Scientist: A leucine on a target loop sits among several binder side chains. The target is a heavy-metal-associated domain-containing protein from a Christensenellaceae bacterium, and the design is a 78-residue minibinder.

Target sequence: MKYSFKISKIDCPSCADRMEMAVSKLPFVENAQINFLTKKLNVEIAEEHFDETVKEINKAVSRIEPGCKIVR

Starting design: SSSDSEELSAEQLLAFVKELAPEDKALQEAFRRVAAKLNEKGKKLERSEVRMNVENYLKTGRKSPEQLANEFIDYIEQ

In silico complex, binder last:
Amino acid sequence: MKYSFKISKIDCPSCADRMEMAVSKLPFVENAQINFLTKKLNVEIAEEHFDETVKEINKAVSRIEPGCKIVR
Amino acid sequence: SSSDSEELSAEQLLAFVKELAPEDKALQEAFRRVAAKLNEKGKKLERSEVRMNVENYLKTGRKSPEQLANEFIDYIEQ
Repeated sequence: MKYSFKISKIDCPSCADRMEMAVSKLPFVENAQINFLTKKLNVEIAEEHFDETVKEINKAVSRIEPGCKIVR
Repeated sequence: SSSDSEELSAEQLLAFVKELAPEDKALQEAFRRVAAKLNEKGKKLERSEVRMNVENYLKTGRKSPEQLANEFIDYIEQ
């Protein structure tokens, strides 16, 4: 399924690029794209693993920028 | 006034991209679509936002010119 999330805290385009790369490596994630200007993550997530995958996305982005999280 | 220099019209955007990336003809061409969108929507872009994103594009090489232009177009349309 395709999802669009707002990202709460991104300070720079290079941070967005790093987050995109990290999210793209997660299991059950495909076609992850972060647009720094709109502050949105577009991503395909396997429905059966949605909750687990959202937790892993939040973990990945917060490692790059403390306090960063996705919001539906 | 000096406040006008902080926002870029379509023509100013094209001139600024050429200043930032004089050898990147593909980026200059792709930004014609961004400029057209600014004119269509009657909007301007912040100079600092353009600089930050173009400099990151040049530094990292992760995005095509078309991808960066599309990101700006999405931003203008929201």

Colleague: That is target Leu37, which meets the binder's third and fourth helices. Every structure here is computed, and each verdict rests on a prediction about the interface, not a measured affinity.

Scientist: The first step is E71Q/Y75L, in helix 4. Binder Glu71 touches target Asn35 and makes a backbone hydrogen bond to it, while Tyr75 rests on target Leu37. What happens?

Colleague: The design is predicted to bind better and becomes the baseline. Leu75 still meets Leu37, and Gln71 adds a hydrogen bond to the target's Ile34 backbone. An amide can donate where a carboxylate cannot, which may help, though neither edit is isolated.

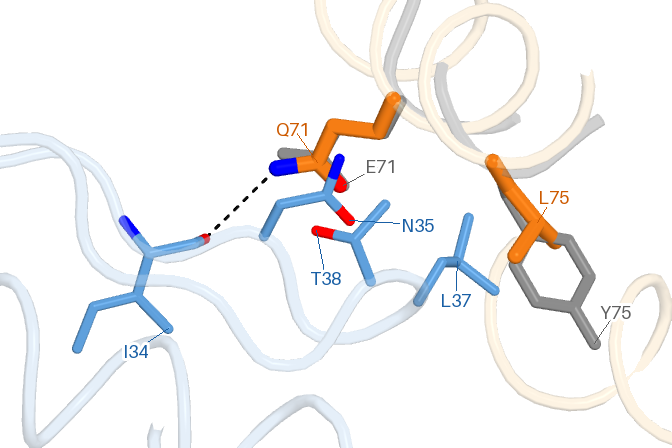
E71Q/Y75L by target Ile34, Asn35, Leu37 and Thr38, with old side chains gray, new ones orange and target residues blue. Here and below, any dashes link polar atoms that lie close in one sampled model; the discussion ignores those that don't recur across predictions.

Scientist: And E23N/N53L? Binder loop residue Glu23 has no lasting target contact, while Asn53 in helix 3 touches target Pro13 and Leu37.

Colleague: Predicted binding is stronger, and both edits carry forward. Asn23 stays out of the interface, but Leu53 also reaches target Phe36. Leucine probably suits this nonpolar patch better than an amide does.

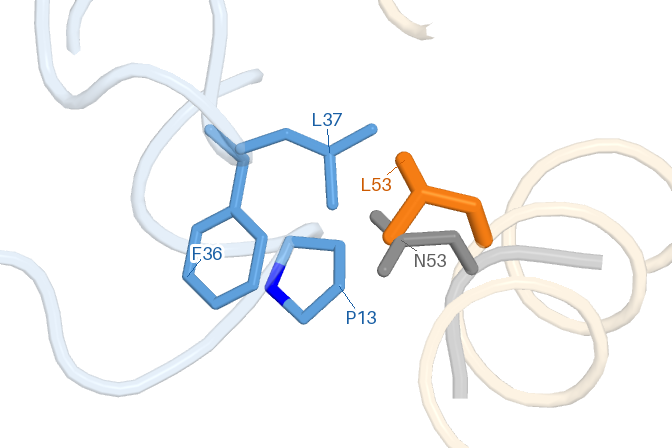
N53L by target Pro13, Phe36 and Leu37.

Scientist: What about E49Q/M52Y/Q78S? In helix 3, Glu49 touches target Leu37 and Met52 meets target Pro13 and Phe36. The binder's terminal Gln78 lies against target Thr38.

Colleague: It ranks far worse, so the baseline stays. Gln49 keeps Leu37, Ser78 loses Thr38, and Tyr52 adds target Cys12. The rigid ring may fit less well than flexible methionine, but the cause is uncertain.

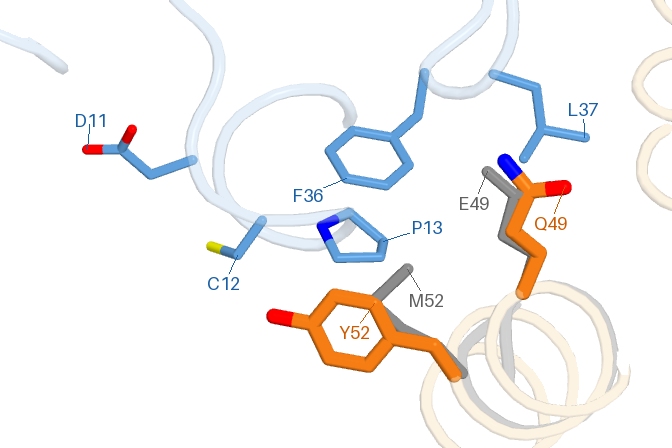
M52Y/E49Q near target Cys12, Pro13, Phe36 and Leu37.

Scientist: Next is Q12E/E49N/D74E. Binder Gln12 in helix 1 has no steady partner, Glu49 meets target Leu37, and Asp74 in helix 4 grazes target Asn35 and Thr38.

Colleague: The ranking is about the same, and none is kept. Glu12 finds no partner, Asn49 retains Leu37, and Glu74 hydrogen-bonds to Asn35, perhaps merely replacing a bond to water.

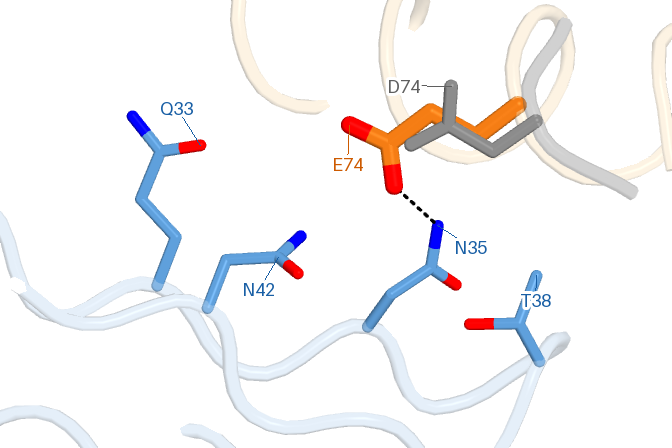
D74E near target Gln33, Asn35, Thr38 and Asn42.

Scientist: How does L53F/L75W fare? Leu53 covers target Pro13, Phe36 and Leu37, and Leu75 covers target Leu37 and Thr38.

Colleague: The calculation strongly disfavors it, and it is dropped. The binder cannot be placed reliably, so crowding by the larger rings is only a guess.

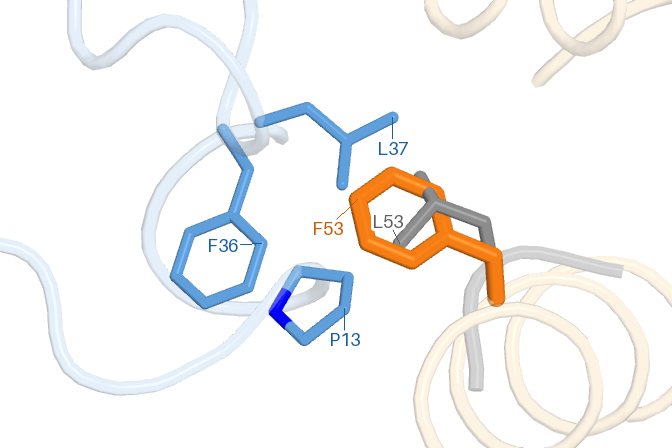
L53F with target Pro13, Phe36 and Leu37.

Scientist: Then N56H/R62H/L75F. Asn56 in helix 3 touches target Pro13 and hydrogen-bonds to target Asp17. Binder loop residue Arg62 leans on Asp17, and Leu75 on target Leu37 and Thr38.

Colleague: This is predicted to bind more tightly and becomes the baseline. His56 keeps the old interactions and adds packing against target Ser14 and Asp17. His62 adds target Met21 and a hydrogen bond to target Glu20, while Phe75 covers Leu37 and Thr38. Binder Lys63 trades its Asp17 salt bridge for hydrogen bonds to target Gln33 and the Ile34 backbone. Rings that both pack and hydrogen-bond may suit the acidic target helix, but the credit cannot be divided.

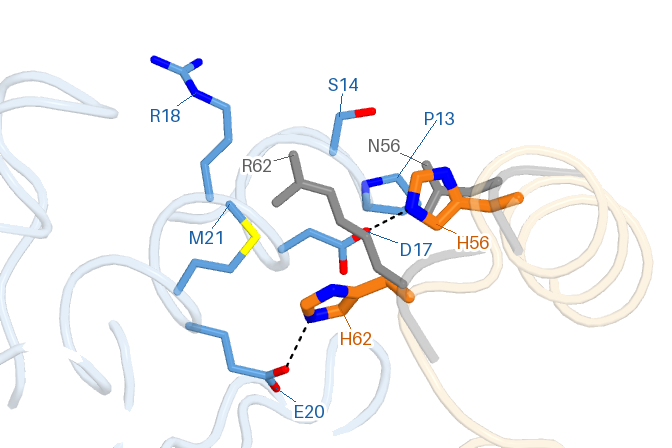
N56H/R62H by target Pro13, Ser14, Asp17, Glu20 and Met21.

Scientist: What of H62Y/Q78S? His62 contacts target Asp17, Glu20 and Met21, and Gln78 touches target Thr38.

Colleague: Predicted binding hardly changes, and the baseline stands. Tyr62 keeps those partners, including the Glu20 hydrogen bond, so it seems an adequate substitute. Ser78 only brushes Thr38, and binder Lys63 loses its new hydrogen bonds.

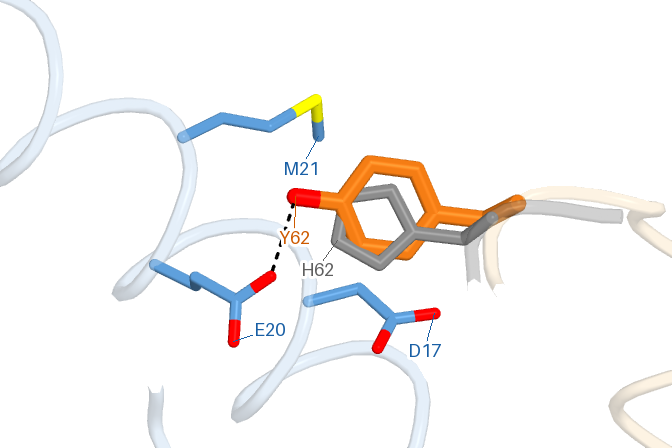
H62Y beside target Asp17, Glu20 and Met21.

Scientist: And Q71N/F75Y/Q78A? Gln71 bonds to target Asn35 and the Phe36 backbone, Phe75 covers target Leu37 and Thr38, and Gln78 meets Thr38.

Colleague: It ranks about level and is not adopted. Asn71 keeps Asn35 but loses Phe36, Tyr75 packs as phenylalanine does, and Ala78 lets go. The retained contacts may matter more than the lost ones.

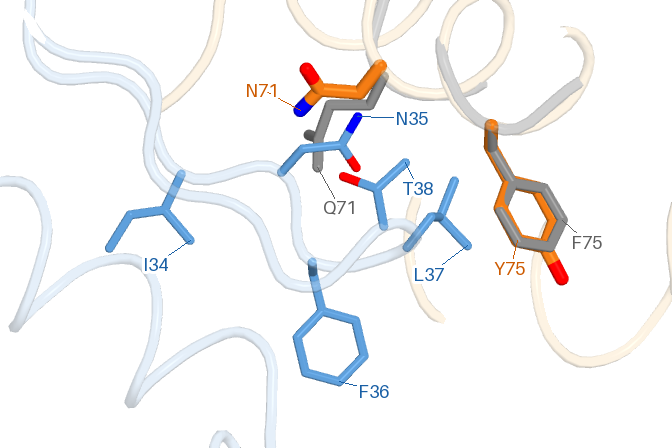
Q71N/F75Y near target Asn35, Phe36, Leu37 and Thr38.

Scientist: E49D/D74E changes the lengths of two acids. Glu49 lies on target Leu37, and Asp74 skims target Asn35 and Thr38.

Colleague: The calculation has no real preference, so the baseline remains. Asp49 still touches Leu37, and Glu74 hydrogen-bonds to target Asn35 and Asn42. Again, extra polar contacts here appear to add little.

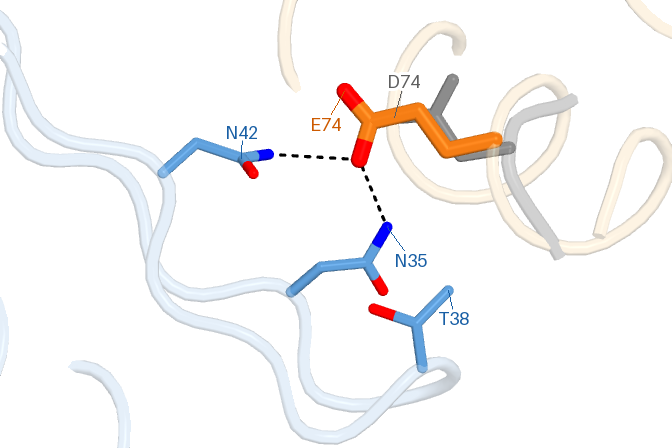
D74E by target Asn35, Thr38 and Asn42.

Scientist: What about L53W/Q67T? Leu53 sits against target Pro13, Phe36 and Leu37, while Gln67 in helix 4 grazes target Gln33.

Colleague: It is predicted to bind far more weakly and is discarded. Trp53 has the same partners and Thr67 has none, while binder Glu49 loses Leu37 and His62 loses target Met21. The bulky indole may push neighboring contacts apart.

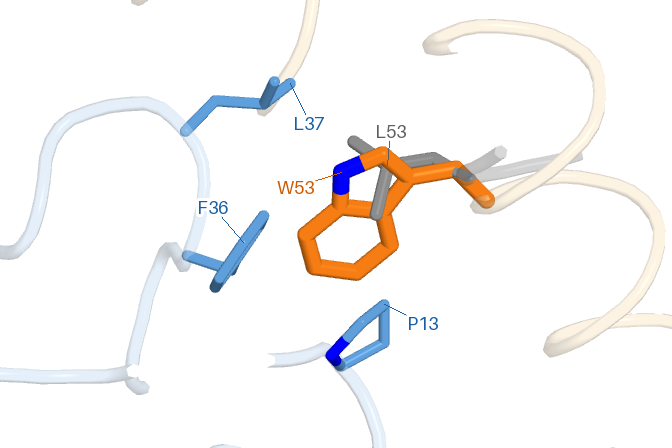
L53W against target Pro13, Phe36 and Leu37.

Scientist: In H56L/D74L, His56 starts out against target Pro13, Ser14 and Asp17, hydrogen-bonded to the last. Asp74 brushes target Asn35 and Thr38.

Colleague: That ranks worse and is not kept. Leu74 remains marginal, and Leu56 holds Pro13 and Ser14 but loses Asp17. Leucine's inability to bond to the acid is a likely cost, even though binder His62 now does so.

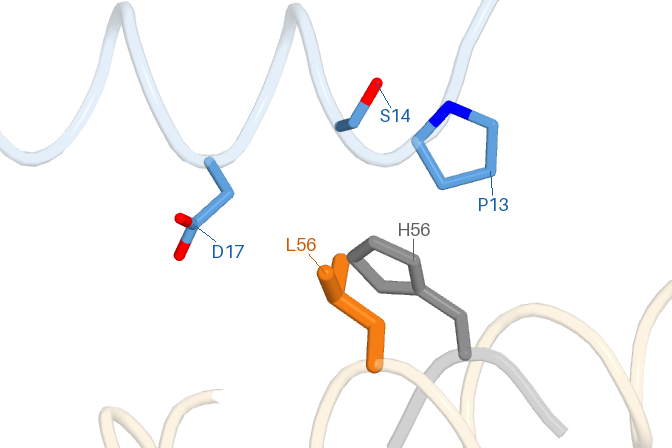
H56L by target Pro13, Ser14 and Asp17.

Scientist: Next comes T60S/F72M/F75V. Thr60 in helix 3 skims target Asp17. In helix 4, Phe72 and Phe75 press on target Leu37, with Phe75 also on target Thr38.

Colleague: Predicted binding is much weaker, and the baseline holds. Ser60 and Met72 keep the old contacts, but Val75 misses Thr38 and binder Leu53 loses target Pro13. Removing both rings probably leaves Leu37 less well enclosed.

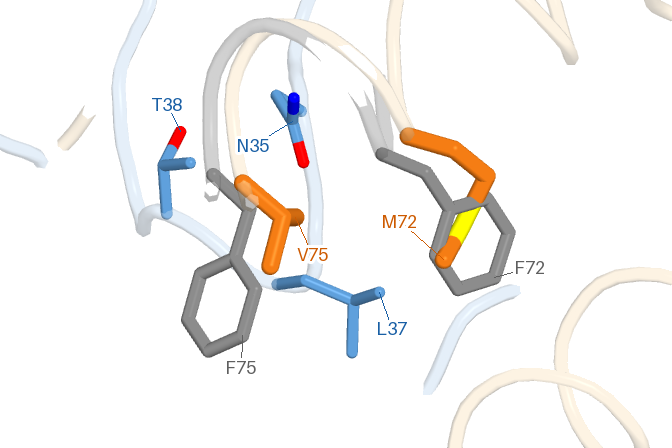
F75V/F72M near target Asn35, Leu37 and Thr38.

Scientist: And L53F/F72E/F75L? All three old residues touch target Leu37. Leu53 also meets target Pro13 and Phe36, and Phe75 meets target Thr38.

Colleague: It ranks far worse and is set aside. The binder shifts: Phe53 loses Pro13, Glu72 leaves Leu37 to bond with target Asn35, and Leu75 moves to target Lys40. A charge beside Leu37 is plausibly costly, though any of the edits could contribute.

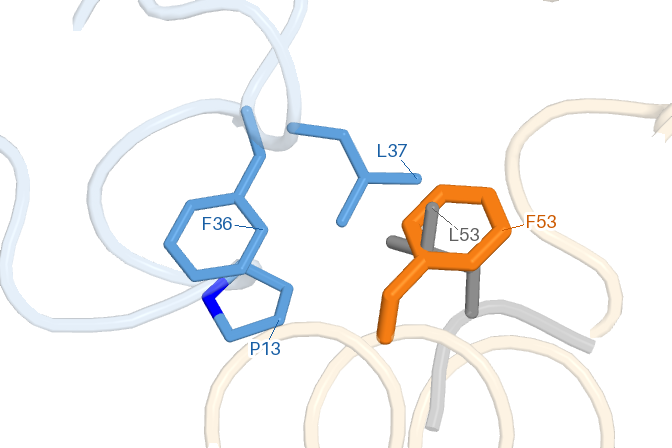
L53F near target Pro13, Phe36 and Leu37.

Scientist: How about E49L/H62F? Glu49 touches target Leu37, while His62 lies on target Asp17 and Met21 and bonds to Glu20.

Colleague: It is predicted to bind about equally well, leaving the baseline in place. Leu49 keeps Leu37, binder Leu53 loses target Phe36, and Phe62 meets the same partners without the hydrogen bond. Ring packing may be enough there.

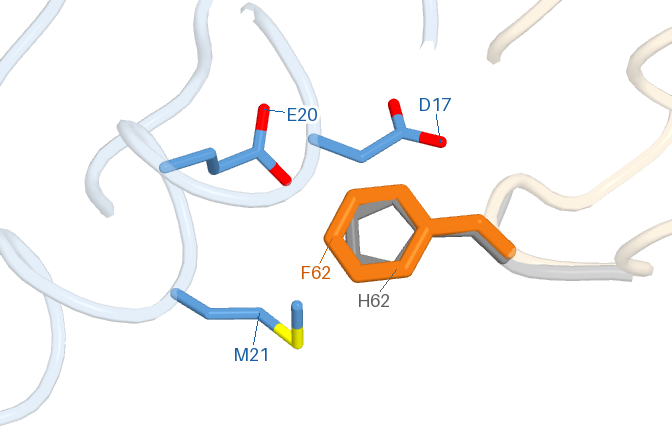
H62F beside target Asp17, Glu20 and Met21.

Scientist: Then L53Q/Q67F, where Leu53 covers target Pro13, Phe36 and Leu37, and Gln67 just reaches target Gln33?

Colleague: The pair is heavily disfavored by the calculation and dropped. Phe67 settles against Gln33, but Gln53 retains only Leu37, and both binder histidines lose packing on the target helix. A polar amide probably suits the nonpolar patch poorly.

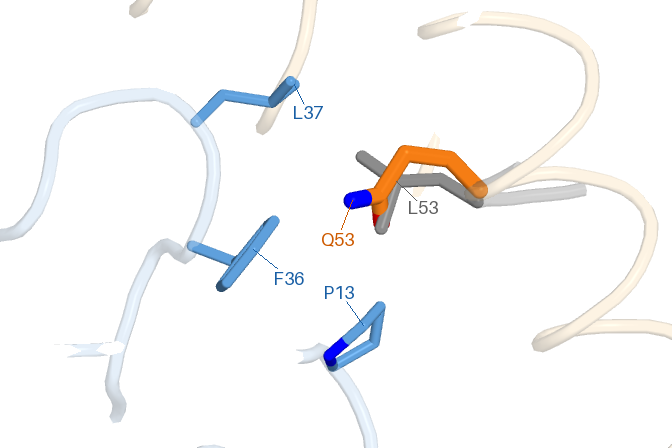
L53Q with target Pro13, Phe36 and Leu37.

Scientist: What does K63L/Q71Y do? Binder loop residue Lys63 forms a salt bridge with target Glu20 and bonds to target Gln33 and the Ile34 backbone. Gln71 bonds to target Asn35 and the Phe36 backbone.

Colleague: It is predicted to bind worse, so neither edit stays. Leu63 disengages, while Tyr71 loses Phe36 but picks up Glu20, Gln33 and Ile34. Neutral tyrosine may not make up for the lost charge pairing.

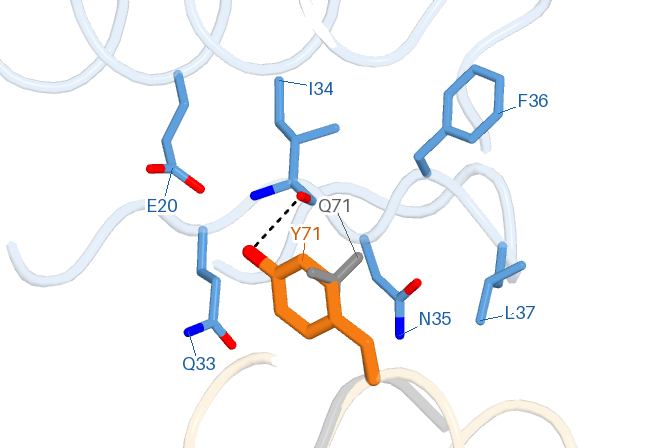
Q71Y among target Glu20, Gln33, Ile34, Asn35 and Phe36.

Scientist: And H62D/F75L? His62 meets target Asp17, Glu20 and Met21, and Phe75 meets target Leu37 and Thr38.

Colleague: Predicted binding is weaker, and the baseline is unchanged. Leu75 keeps both partners, but Asp62 loses the histidine's contacts and puts a negative charge near Asp17. Repulsion is the likely problem.

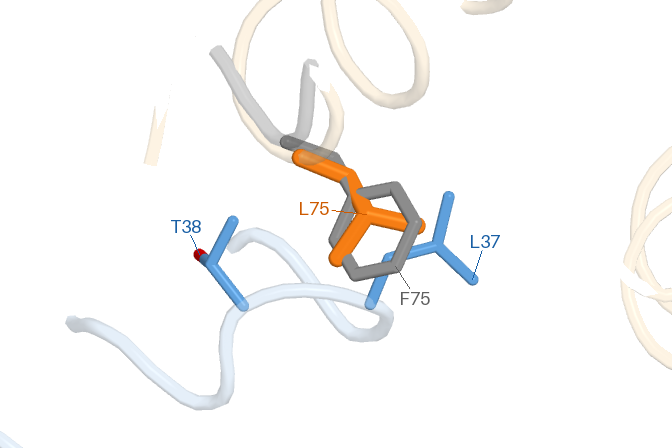
F75L by target Leu37 and Thr38.

Scientist: What about L53M/H56A? Leu53 touches target Pro13, Phe36 and Leu37, and His56 touches target Pro13, Ser14 and Asp17.

Colleague: It ranks worse and is not carried forward. Met53 preserves its partners, Ala56 reaches only Pro13, and binder Lys63 leaves its partners for a salt bridge with Asp17. Losing histidine's packing and hydrogen bond may explain the drop.

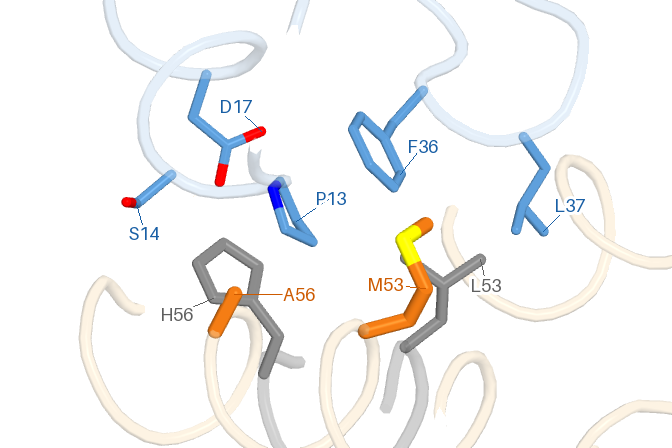
L53M/H56A near target Pro13, Ser14, Asp17, Phe36 and Leu37.

Scientist: Which design is best overall?

Colleague: The baseline carrying E23N/N53L/N56H/R62H/E71Q/Y75F. It ranks far better than the start, and its interface is predicted with confidence.

Final design: SSSDSEELSAEQLLAFVKELAPNDKALQEAFRRVAAKLNEKGKKLERSEVRMLVEHYLKTGHKSPEQLANQFIDFIEQ

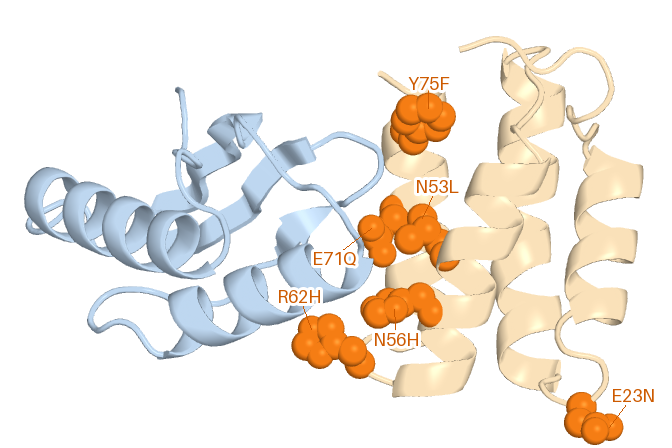
The final complex, with the target pale blue, the binder pale orange and side chains that differ from the start as orange spheres.

Scientist: So what does this target want from a binder?

Colleague: The predictions favor nonpolar cover over target Pro13, Phe36 and Leu37, supplied by binder Met52, Leu53, Phe72 and an aromatic ring at 75. Facing target Asp17 and Glu20, they favor binder His56 for packing and hydrogen bonding, a ring at 62, and positively charged Lys63. An amide at binder position 71 suits the target strand around Asn35, while binder positions 49, 74 and 78 appear tolerant.

They disfavor designs with a large ring or polar side chain at 53, tyrosine at 52, leucine or alanine at 56, an acid at 62 or 72, no lysine at 63, or neither ring at 72 and 75. Because the edits come in groups, each of these preferences is an inference.